# Designing a minibinder against a RelA/SpoT domain-containing protein

The target was a RelA/SpoT domain-containing protein from Flavobacteriaceae.

Target sequence: MNIEKEYHEIENDYTDFFKEIKRTIEKLLIEKNIPIAFNIYGRKKQLSSIQEKLSSGRFTVKKTITEINDLVGLRIVLLFPEYKKDIIDLLSSEFELLNSKVLKDEQSPDKFGYNSTHLILKIKEEWLTVPDWRNHSEKKIEVQIRTLSEHIWAEISHTLFYKREENIPNIINRDLYRVSALLEVVDEKLQNIKSQVEKHYNYIKECDYEEILKLDLFPETFRRVMLKNSEGIYNLDNDLNKELSSKIEKDYNILTTNALDDLITDKINLENIDNDNYVDKVLKILEADKERINNKQQEKAS

Starting binder sequence: FRDFLDEFFLVLDVILALLSLISSLRNRRHNDDDDDWESFDDRDIDELVKRFFSWFGFSSSYYGRFRARR

Predicted structure:
């Protein structure tokens, strides 16, 4: 078998596959709203890495280097651990799942905190009806799925143990396992914070207006004040609502809901008014109040 | 709400400190990686912070408050 010759024969075809499959998986994650911490890492295995893999005995090729499962590798680092099931389900439904290694503990149960999910995928037969995919039917992708903490641990391990793996003192190993356990706590804290933020936003949607007036001004409490005072006319999407809330806080130094409510309550005639006109009238009121405050400060100084 | 915003900032500071440590260690080594994988850099870390704030729906003023603390 001439590995170098075969590698050069398939290299361009696998590069095309790598680019197309990475782009496709990126699109799938966006469509399903699966948040990732970094852009998907991807690589096509280099010739030297193939040669090392074979010489080490980690894998035996019988006919062709295309038997190697990780010639194309993707690494997906999740922003939140709760999406691990979602991404596994998504990839298993969109691709043909050839193999799954769900937990590293099954392979190394005494190495606490090294948890990684590896999927071996290929495209489904139905994809072959599209010309872009016809040549890629038997090509395999290894997808590594990590939480942010698993990825940090993997990077620490790789950096610290590179070329010295055999000589690491046992006492240092114990402390490193403790660090990996603390990283699992980081994941749990992020999950809890996410849950608490979601509960708080749901509370803001449902609580009485009297309770809204006790809160600071931020995008969702701002929306409640604008909805109440416009009798439901106010209607900006989340991004525009965020921008307007930030502008009002910054330009007019309005930091609480009751400050905004006091300024705009019953000040705007709502007959024949739409969202854009309402917002403009609110901004005019806030500008006039800013000028009133500035004039009082100049009079006091004079 | 301010309470878990402060807790969020502290957890994020821990994450960023660990990522900065990793970046510092890698700069010192300057070694080829025989797994062919690239690692994150400072641009990736900045993007991570923005992704956290975007997911929670926080305005740019909260991001500015976080940056000012650092």
């Amino acid at each position: 078998m001439n590995i170098e010759k075969e590698y050069h024969e398939i290299e361009n075809d696998y590069t095309d596959f790598f680019k197309e499959i990475k782009r496709t998986i990126e699109k799938l994650l966006i469509e399903k709203n699966i948040p990732i911490a970094f852009n998907i890492y991807g690589r096509k295995k280099q010739l030297s890495s193939i040669q090392e893999k074979l010489s080490s005995g980690r894998f035996t090729v019988k006919k062709t280097i295309t038997e190697i499962n990780d010639l194309v590798g993707l690494r997906i680092v999740l922003l939140f651990p709760e999406y691990k099931k979602d991404i596994i389900d998504l990839l298993s439904s969109e691709f043909e799942l050839l193999n799954s290694k769900v937990l590293k503990d099954e392979q190394s149960p005494d190495k606490f905190g090294y948890n990684s999910t590896h999927l071996i995928l290929k495209i489904k037969e139905e994809w072959l009806t599209v010309p872009d995919w016809r040549n890629h039917s038997e090509k395999k992708i290894e997808v590594q799925i990590r939480t942010l903490s698993e990825h940090i641990w993997a990077e620490i391990s790789h950096t610290l143990f590179y070329k010295r793996e055999e000589n690491i003192p046992n006492i240092i190993n114990r402390d490193l396992y403790r660090v990996s356990a603390l990283l699992e706590v980081v994941d749990e804290k992020l999950q809890n914070i996410k849950s608490q933020v979601e509960k708080h936003y749901n509370y803001i949607k449902e609580c009485d207006y009297e309770e809204i007036l006790k809160l600071d001004l931020f995008p969702e409490t701002f929306r409640r004040v604008m909805l109440k005072n416009s009798e439901g006319i106010y209607n900006l999407d989340n991004d525009l609502n965020k921008e307007l809330s930030s502008k009002i806080e910054k330009d007019y130094n309005i930091l609480t809901t009751n400050a905004l409510d006091d300024l705009i309550t019953d000040k705007i005639n709502l007959e024949n008014i739409d969202n854009d006109n309402y917002v403009d009238k609110v901004l005019k009121i806030l500008e006039a109040d800013k000028e009133r405050i500035n004039n009082k400060q100049q009079e006091k100084a004079s | 709400f301010r309470d878990f915003l402060d807790e969020f900032f502290l957890v994020l500071d821990v994450i960023l400190a660990l990522l900065s440590l990793i970046s510092s260690l890698r700069n010192r080594r300057h070694n080829d990686d025989d797994d062919d994988w690239e690692s994150f850099d400072d641009r990736d870390i900045d993007e991570l912070v923005k992704r956290f704030f975007s997911w929670f729906g926080f305005s740019s003023s909260y991001y500015g408050r976080f940056r000012a603390r650092r």

Every structure and binding effect described here was predicted by computation, not measured.

## Variant 1: I22T/D34N

I22T/D34N left predicted binding about the same, so the starting design remained the baseline. In the binder's first helix, I22 had rested against target I152, E155 and I156, and the smaller threonine lost I152. The loop swap D34N removed a negative charge near target E52 but gave up a backbone hydrogen bond to target S49. These gains and losses may have cancelled.

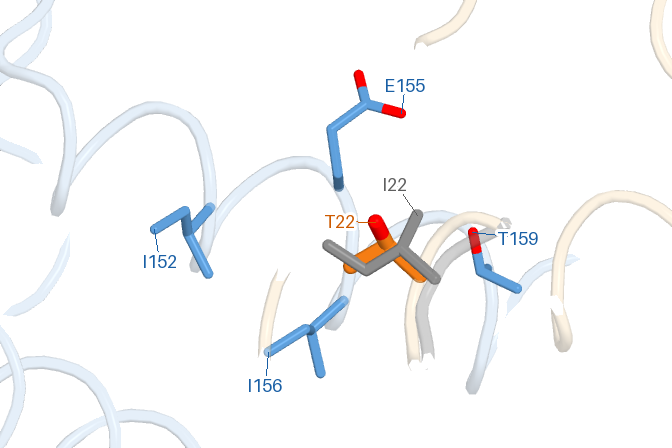
I22T beside target I152, E155, I156 and T159, with the old side chain gray, the new one orange and target residues blue. Only one of the repeated predictions is pictured each time, with dashes for its possible hydrogen bonds; the discussion ignores those that don't recur across predictions.

## Variant 2: R29L/W37F/S54R

R29L/W37F/S54R was a better predicted binder and became the baseline. In the binder's loop, F37 kept tryptophan's contacts with target strand residues Y41, G42, R43, G73, L74 and R75, suggesting that a smaller aromatic ring sufficed. Nearby, binder D34 and D35 gained salt bridges to target R75 and R43, respectively. L29 lost arginine's contact with target Y162, while R54 only grazed target K242. The improved charge pairing may have helped, but no single swap could be credited.

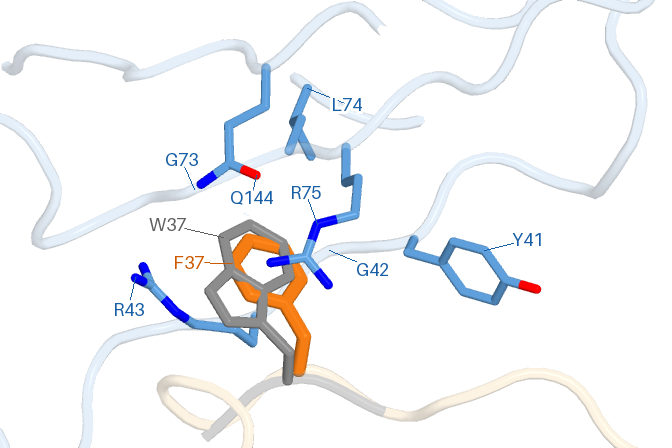
W37F among target Y41, G42, R43, G73, L74, R75 and Q144.

## Variant 3: E7A/L48F/F56M

The swaps E7A/L48F/F56M made a poorer predicted binder and were dropped. Alanine removed the salt bridge from binder E7 to target K189. In the second helix, F48 kept leucine's contacts with target A37, F38 and L148 and also reached L79. However, M56 lost the contacts that phenylalanine had made with target F80, I193 and K194, so a broad ring probably covered this largely nonpolar patch better than a flexible chain.

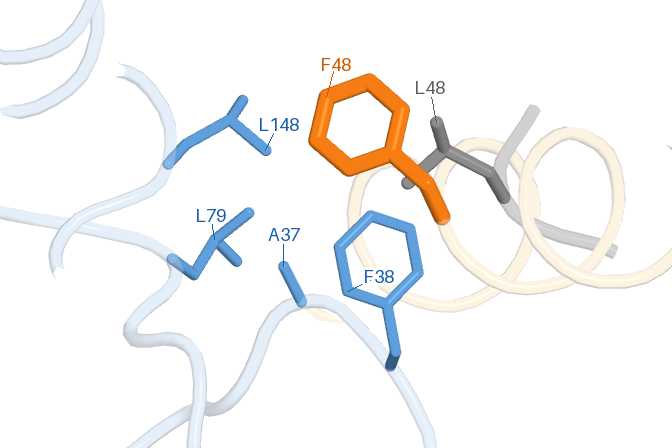
L48F beside target A37, F38, L79 and L148.

## Variant 4: L19I/R26W/G57Q

With L19I/R26W/G57Q, the design was a far poorer predicted binder than the baseline. I19 still met target I152, and Q57, like the glycine before it, only brushed the target. The clearest change was in the first helix, where binder R26 had formed a salt bridge with target E155. Uncharged tryptophan found no lasting contact, making the lost ion pair a plausible cause.

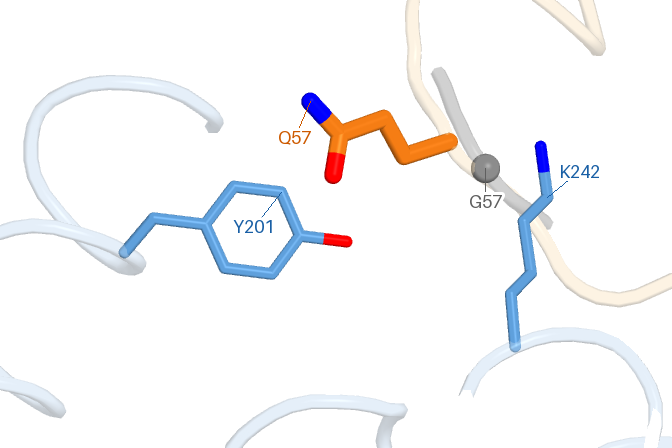
G57Q near target Y201 and K242.

## Variant 5: F1L/L48E/F52H

F1L/L48E/F52H gave a far poorer predicted binder, which could not be placed reliably on the target. In the baseline, binder F1 had touched target H200 and F218, while L48 and F52 together covered target A37, F38, L79, F80, L148 and L190. Burying a charged glutamate and a polar histidine against such a hydrophobic surface was probably costly, because both would shed water with little in return.

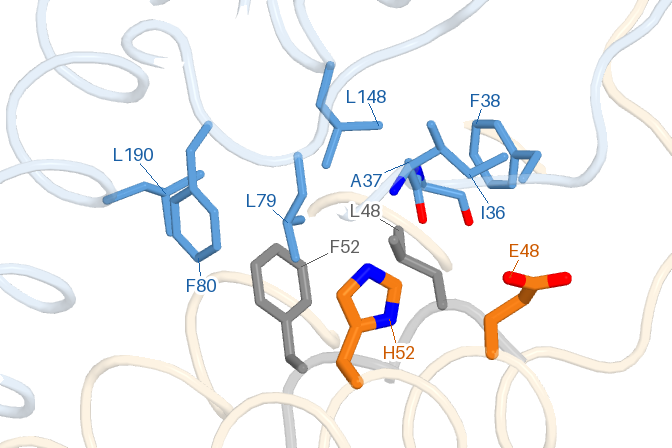
F52H and L48E with target I36, A37, F38, L79, F80, L148 and L190.

## Variant 6: L19P/S39G/S59Y

Combining L19P/S39G/S59Y also produced a far poorer predicted binder. P19 lost leucine's contact with target I152, and proline, lacking a backbone NH, may have distorted the first helix. G39 lost serine's hydrogen bond to target E155. Y59 traded a hydrogen bond to target E249 for contacts with V197, H200, Y201 and F218, but this new packing did not rescue the variant.

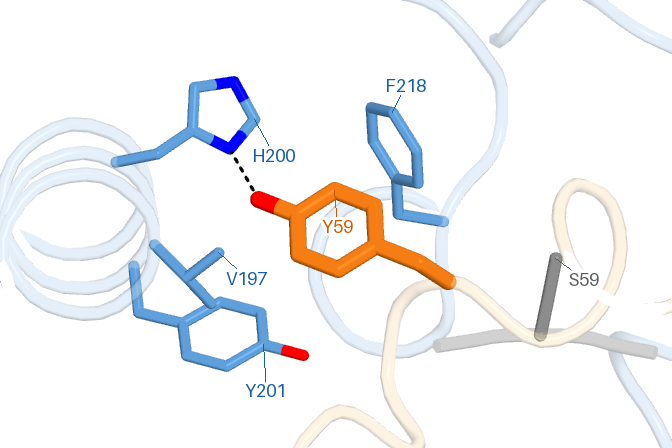
S59Y near target V197, H200, Y201 and F218, with the old binder laid onto the new pose.

## Variant 7: D35E/L48S

D35E/L48S was a much poorer predicted binder than the baseline. Binder D35 had formed salt bridges with target R43 and K45 and a backbone hydrogen bond to R43. Glutamate lost these despite carrying the same charge, suggesting that side-chain length mattered. Meanwhile, the small, polar S48 no longer reached target L148, probably leaving the hydrophobic patch underfilled.

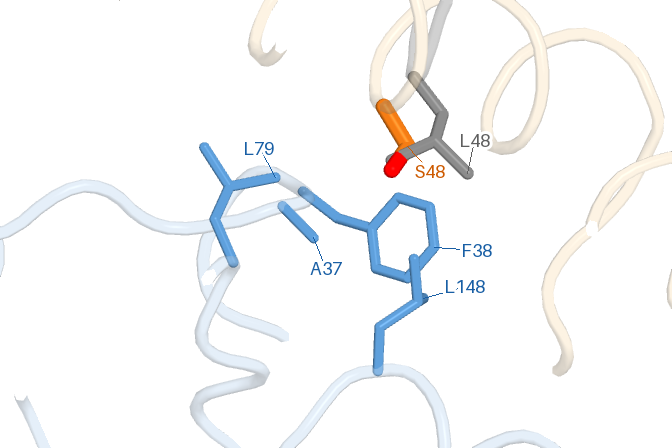
L48S beside target A37, F38, L79 and L148.

## Variant 8: R26F/D35E

The pair R26F/D35E yielded a far poorer predicted binder. F26 gave up the salt bridge to target E155 and only skimmed T159. Binder E35 again lost aspartate's salt bridges, and now lay near the like-charged target E52. Since binder L48 was intact here, disrupting these charge pairs appeared damaging in its own right.

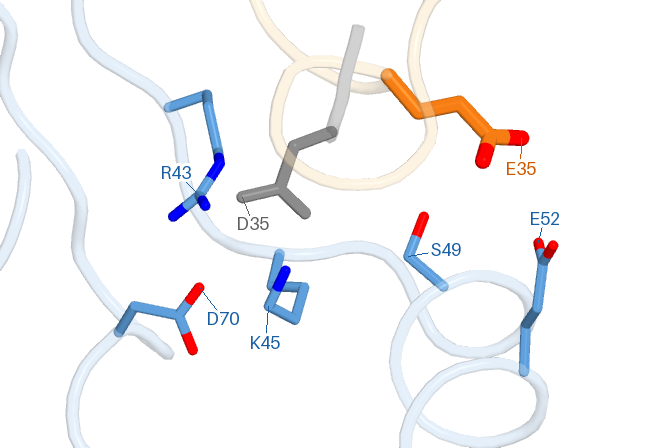
D35E with target R43, K45, S49, E52 and D70.

## Variant 9: F4E/V11G/D33S

F4E/V11G/D33S was neither a better nor a poorer predicted binder, and the baseline stood. E4 kept phenylalanine's contact with target Q196 but lost V197, and G11 lost valine's contacts with target K189, L190 and I193. The loop swap D33S altered only glancing contacts. Binder F1 picked up target Q196 and V197, and binder F8 picked up L190, so neighbouring rings may have compensated.

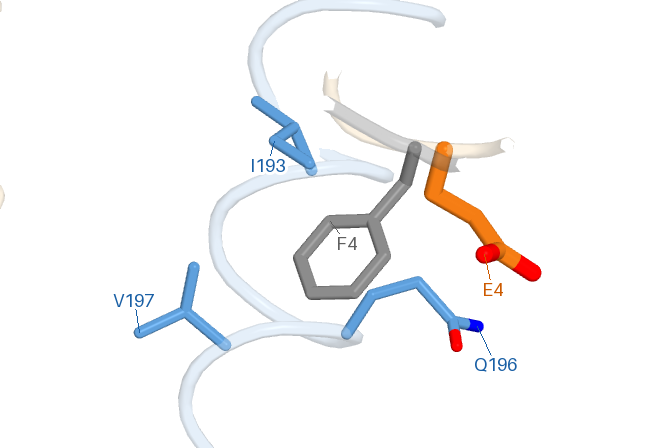
F4E near target I193, Q196 and V197.

## Variant 10: F4R/F40V

Predicted binding was essentially unchanged by F4R/F40V, which was not carried forward. R4 lost target V197 but hydrogen-bonded to Q196. In the loop, V40 kept phenylalanine's contact with target F38 while losing E155. Binder position 4 had now tolerated either charge, as might be expected at a partly exposed edge.

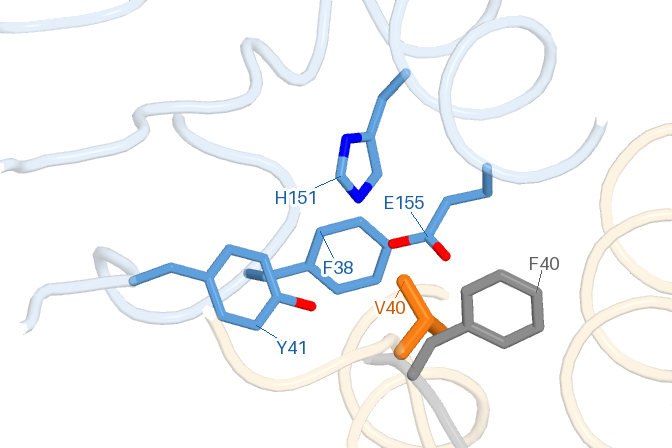
F40V near target F38, Y41, H151 and E155.

## Variant 11: L5I/N31V

L5I/N31V made a better predicted binder and became the new baseline. Binder position 5 had no lasting target contact before or after. In the loop, N31 had touched target Y162 and hydrogen-bonded to the backbone of T159. Valine gave up that bond but nestled against target H158, T159 and Y162, while binder D32 gained a backbone hydrogen bond to Y162. A compact nonpolar side chain plausibly suited these ring-bearing neighbours, although an indirect effect of L5I could not be excluded.

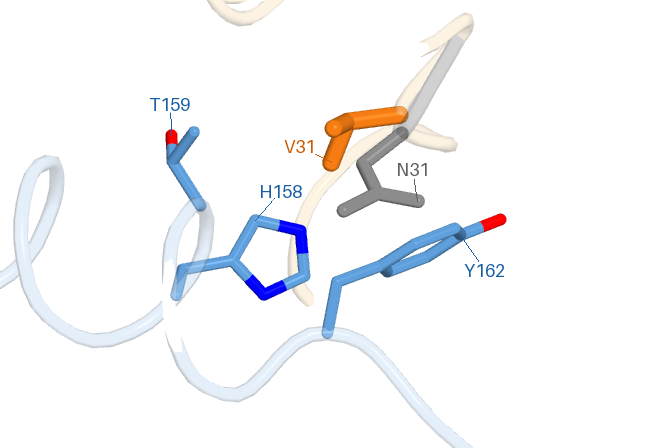
N31V against target H158, T159 and Y162.

## Variant 12: F1M/D35E/R51N

Against this baseline, F1M/D35E/R51N was a poorer predicted binder. M1 preserved the contact with target H200. E35 kept the backbone hydrogen bond to target R43 and added a hydrogen bond to Q144, but again lacked the salt bridges. In the second helix, binder R51 had lain along target A37 and F38, hydrogen-bonding to N39 and the backbones of I36 and F38. The shorter asparagine bonded only to the backbones of target I36 and A37, so lost reach may have contributed.

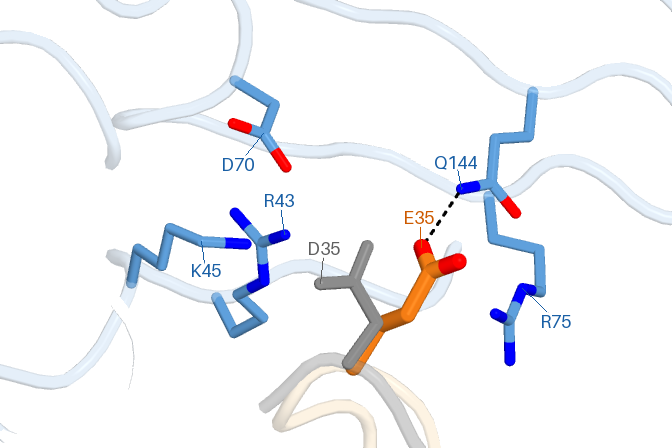
D35E among target R43, K45, D70, R75 and Q144.

## Variant 13: E38P/L48S

A far poorer predicted binder resulted from E38P/L48S. Binder position 38 made only light contact with the target either way, though proline may have constrained the loop. S48 hydrogen-bonded to the backbone of target A37 but, as in variant 7, lost L148. A polar bond seemed a weak substitute for leucine's hydrophobic bulk.

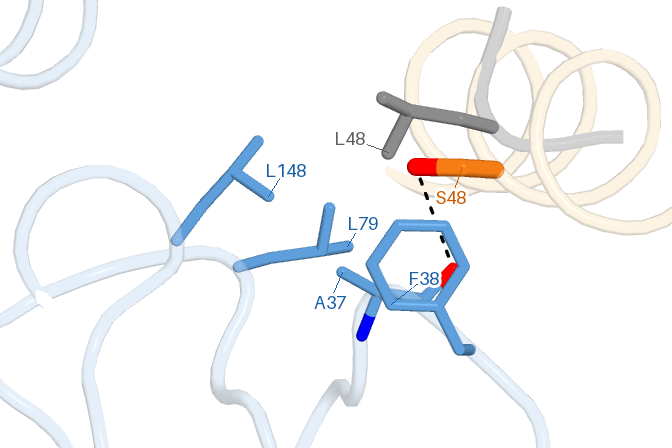
L48S with target A37, F38, L79 and L148.

## Variant 14: I15V/R26F/R51N

I15V/R26F/R51N proved a much poorer predicted binder. V15 touched target I152 in place of L148 and V186. F26 lost the salt bridge to target E155 and lay against T159, L160 and I172, while N51 retained only target A37. These altered partners suggested that the first helix had shifted while the second lost part of its hold.

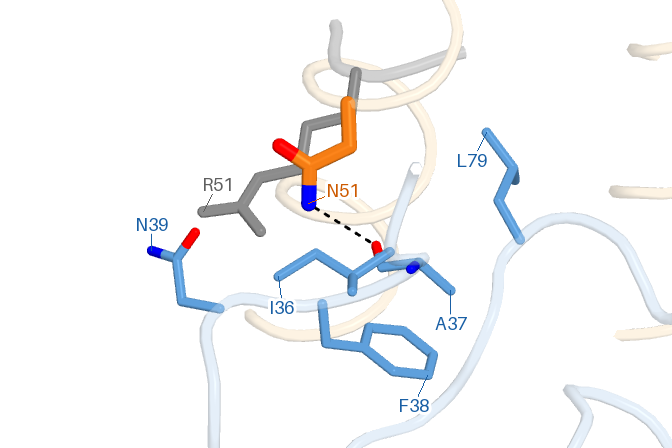
R51N near target I36, A37, F38, N39 and L79.

## Variant 15: V14I/R26F

V14I/R26F was a poorer predicted binder and was set aside. I14 lost valine's contact with target L182 and only grazed V186. F26 lay against target E155, H158 and T159 but could not form arginine's salt bridge. Every variant with an aromatic ring at binder position 26 had fallen behind, which pointed to the value of the charge, although other swaps always accompanied the ring.

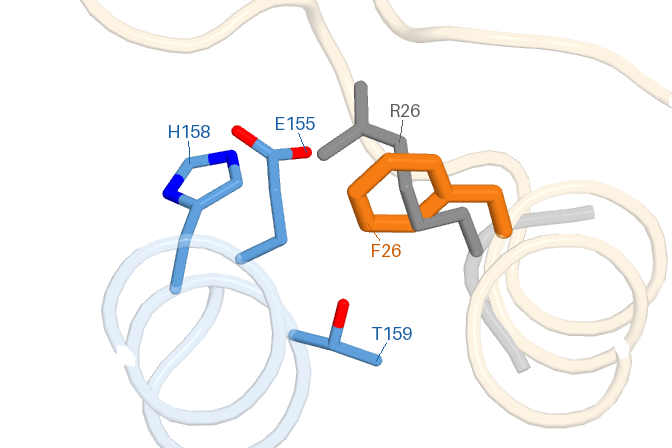
R26F beside target E155, H158 and T159.

## The final design

The best design was variant 11, which carried L5I/R29L/N31V/W37F/S54R. It was a far better predicted binder than the starting design, with a confidently modelled interface.

Final binder sequence: FRDFIDEFFLVLDVILALLSLISSLRNRLHVDDDDDFESFDDRDIDELVKRFFRWFGFSSSYYGRFRARR

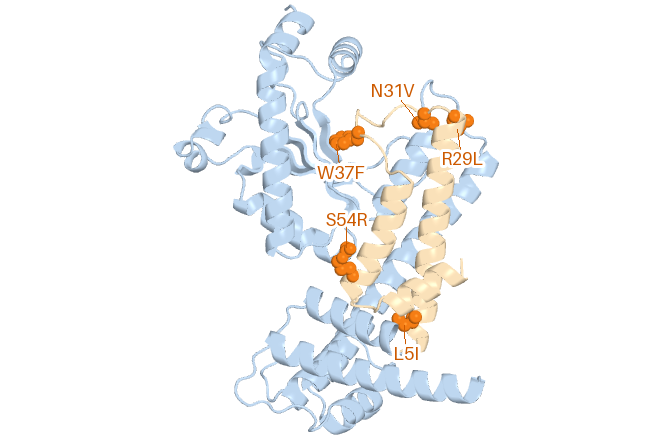
The whole final complex, with the target pale blue, the binder pale orange and side chains that differ from the start as orange spheres.

## What this target wanted from a binder

The predictions favored hydrophobic coverage by both main helices. Binder L48, F52 and F56 covered the surface around target F38, F80, L148 and L190, with W55 alongside. Aliphatic residues at binder positions 15, 18 and 19 met target L148, I152 and V186. In the loop, the best design placed an aromatic ring at position 37 against the target's strands, and a small nonpolar side chain at position 31 against target H158, T159 and Y162.

They also favored charged side chains of the right length: binder R26 for target E155, the short D35 for target R43 and K45, and the long R51 for target I36 through N39. Binder position 4 was permissive, and smaller residues at positions 11, 22 and 40 were tolerated in the combinations tried.

The swaps to avoid, judging from variants that always combined several, were polar residues at binder positions 48 and 52, aromatic rings at 26, glutamate at 35, asparagine at 51 and proline within the first helix.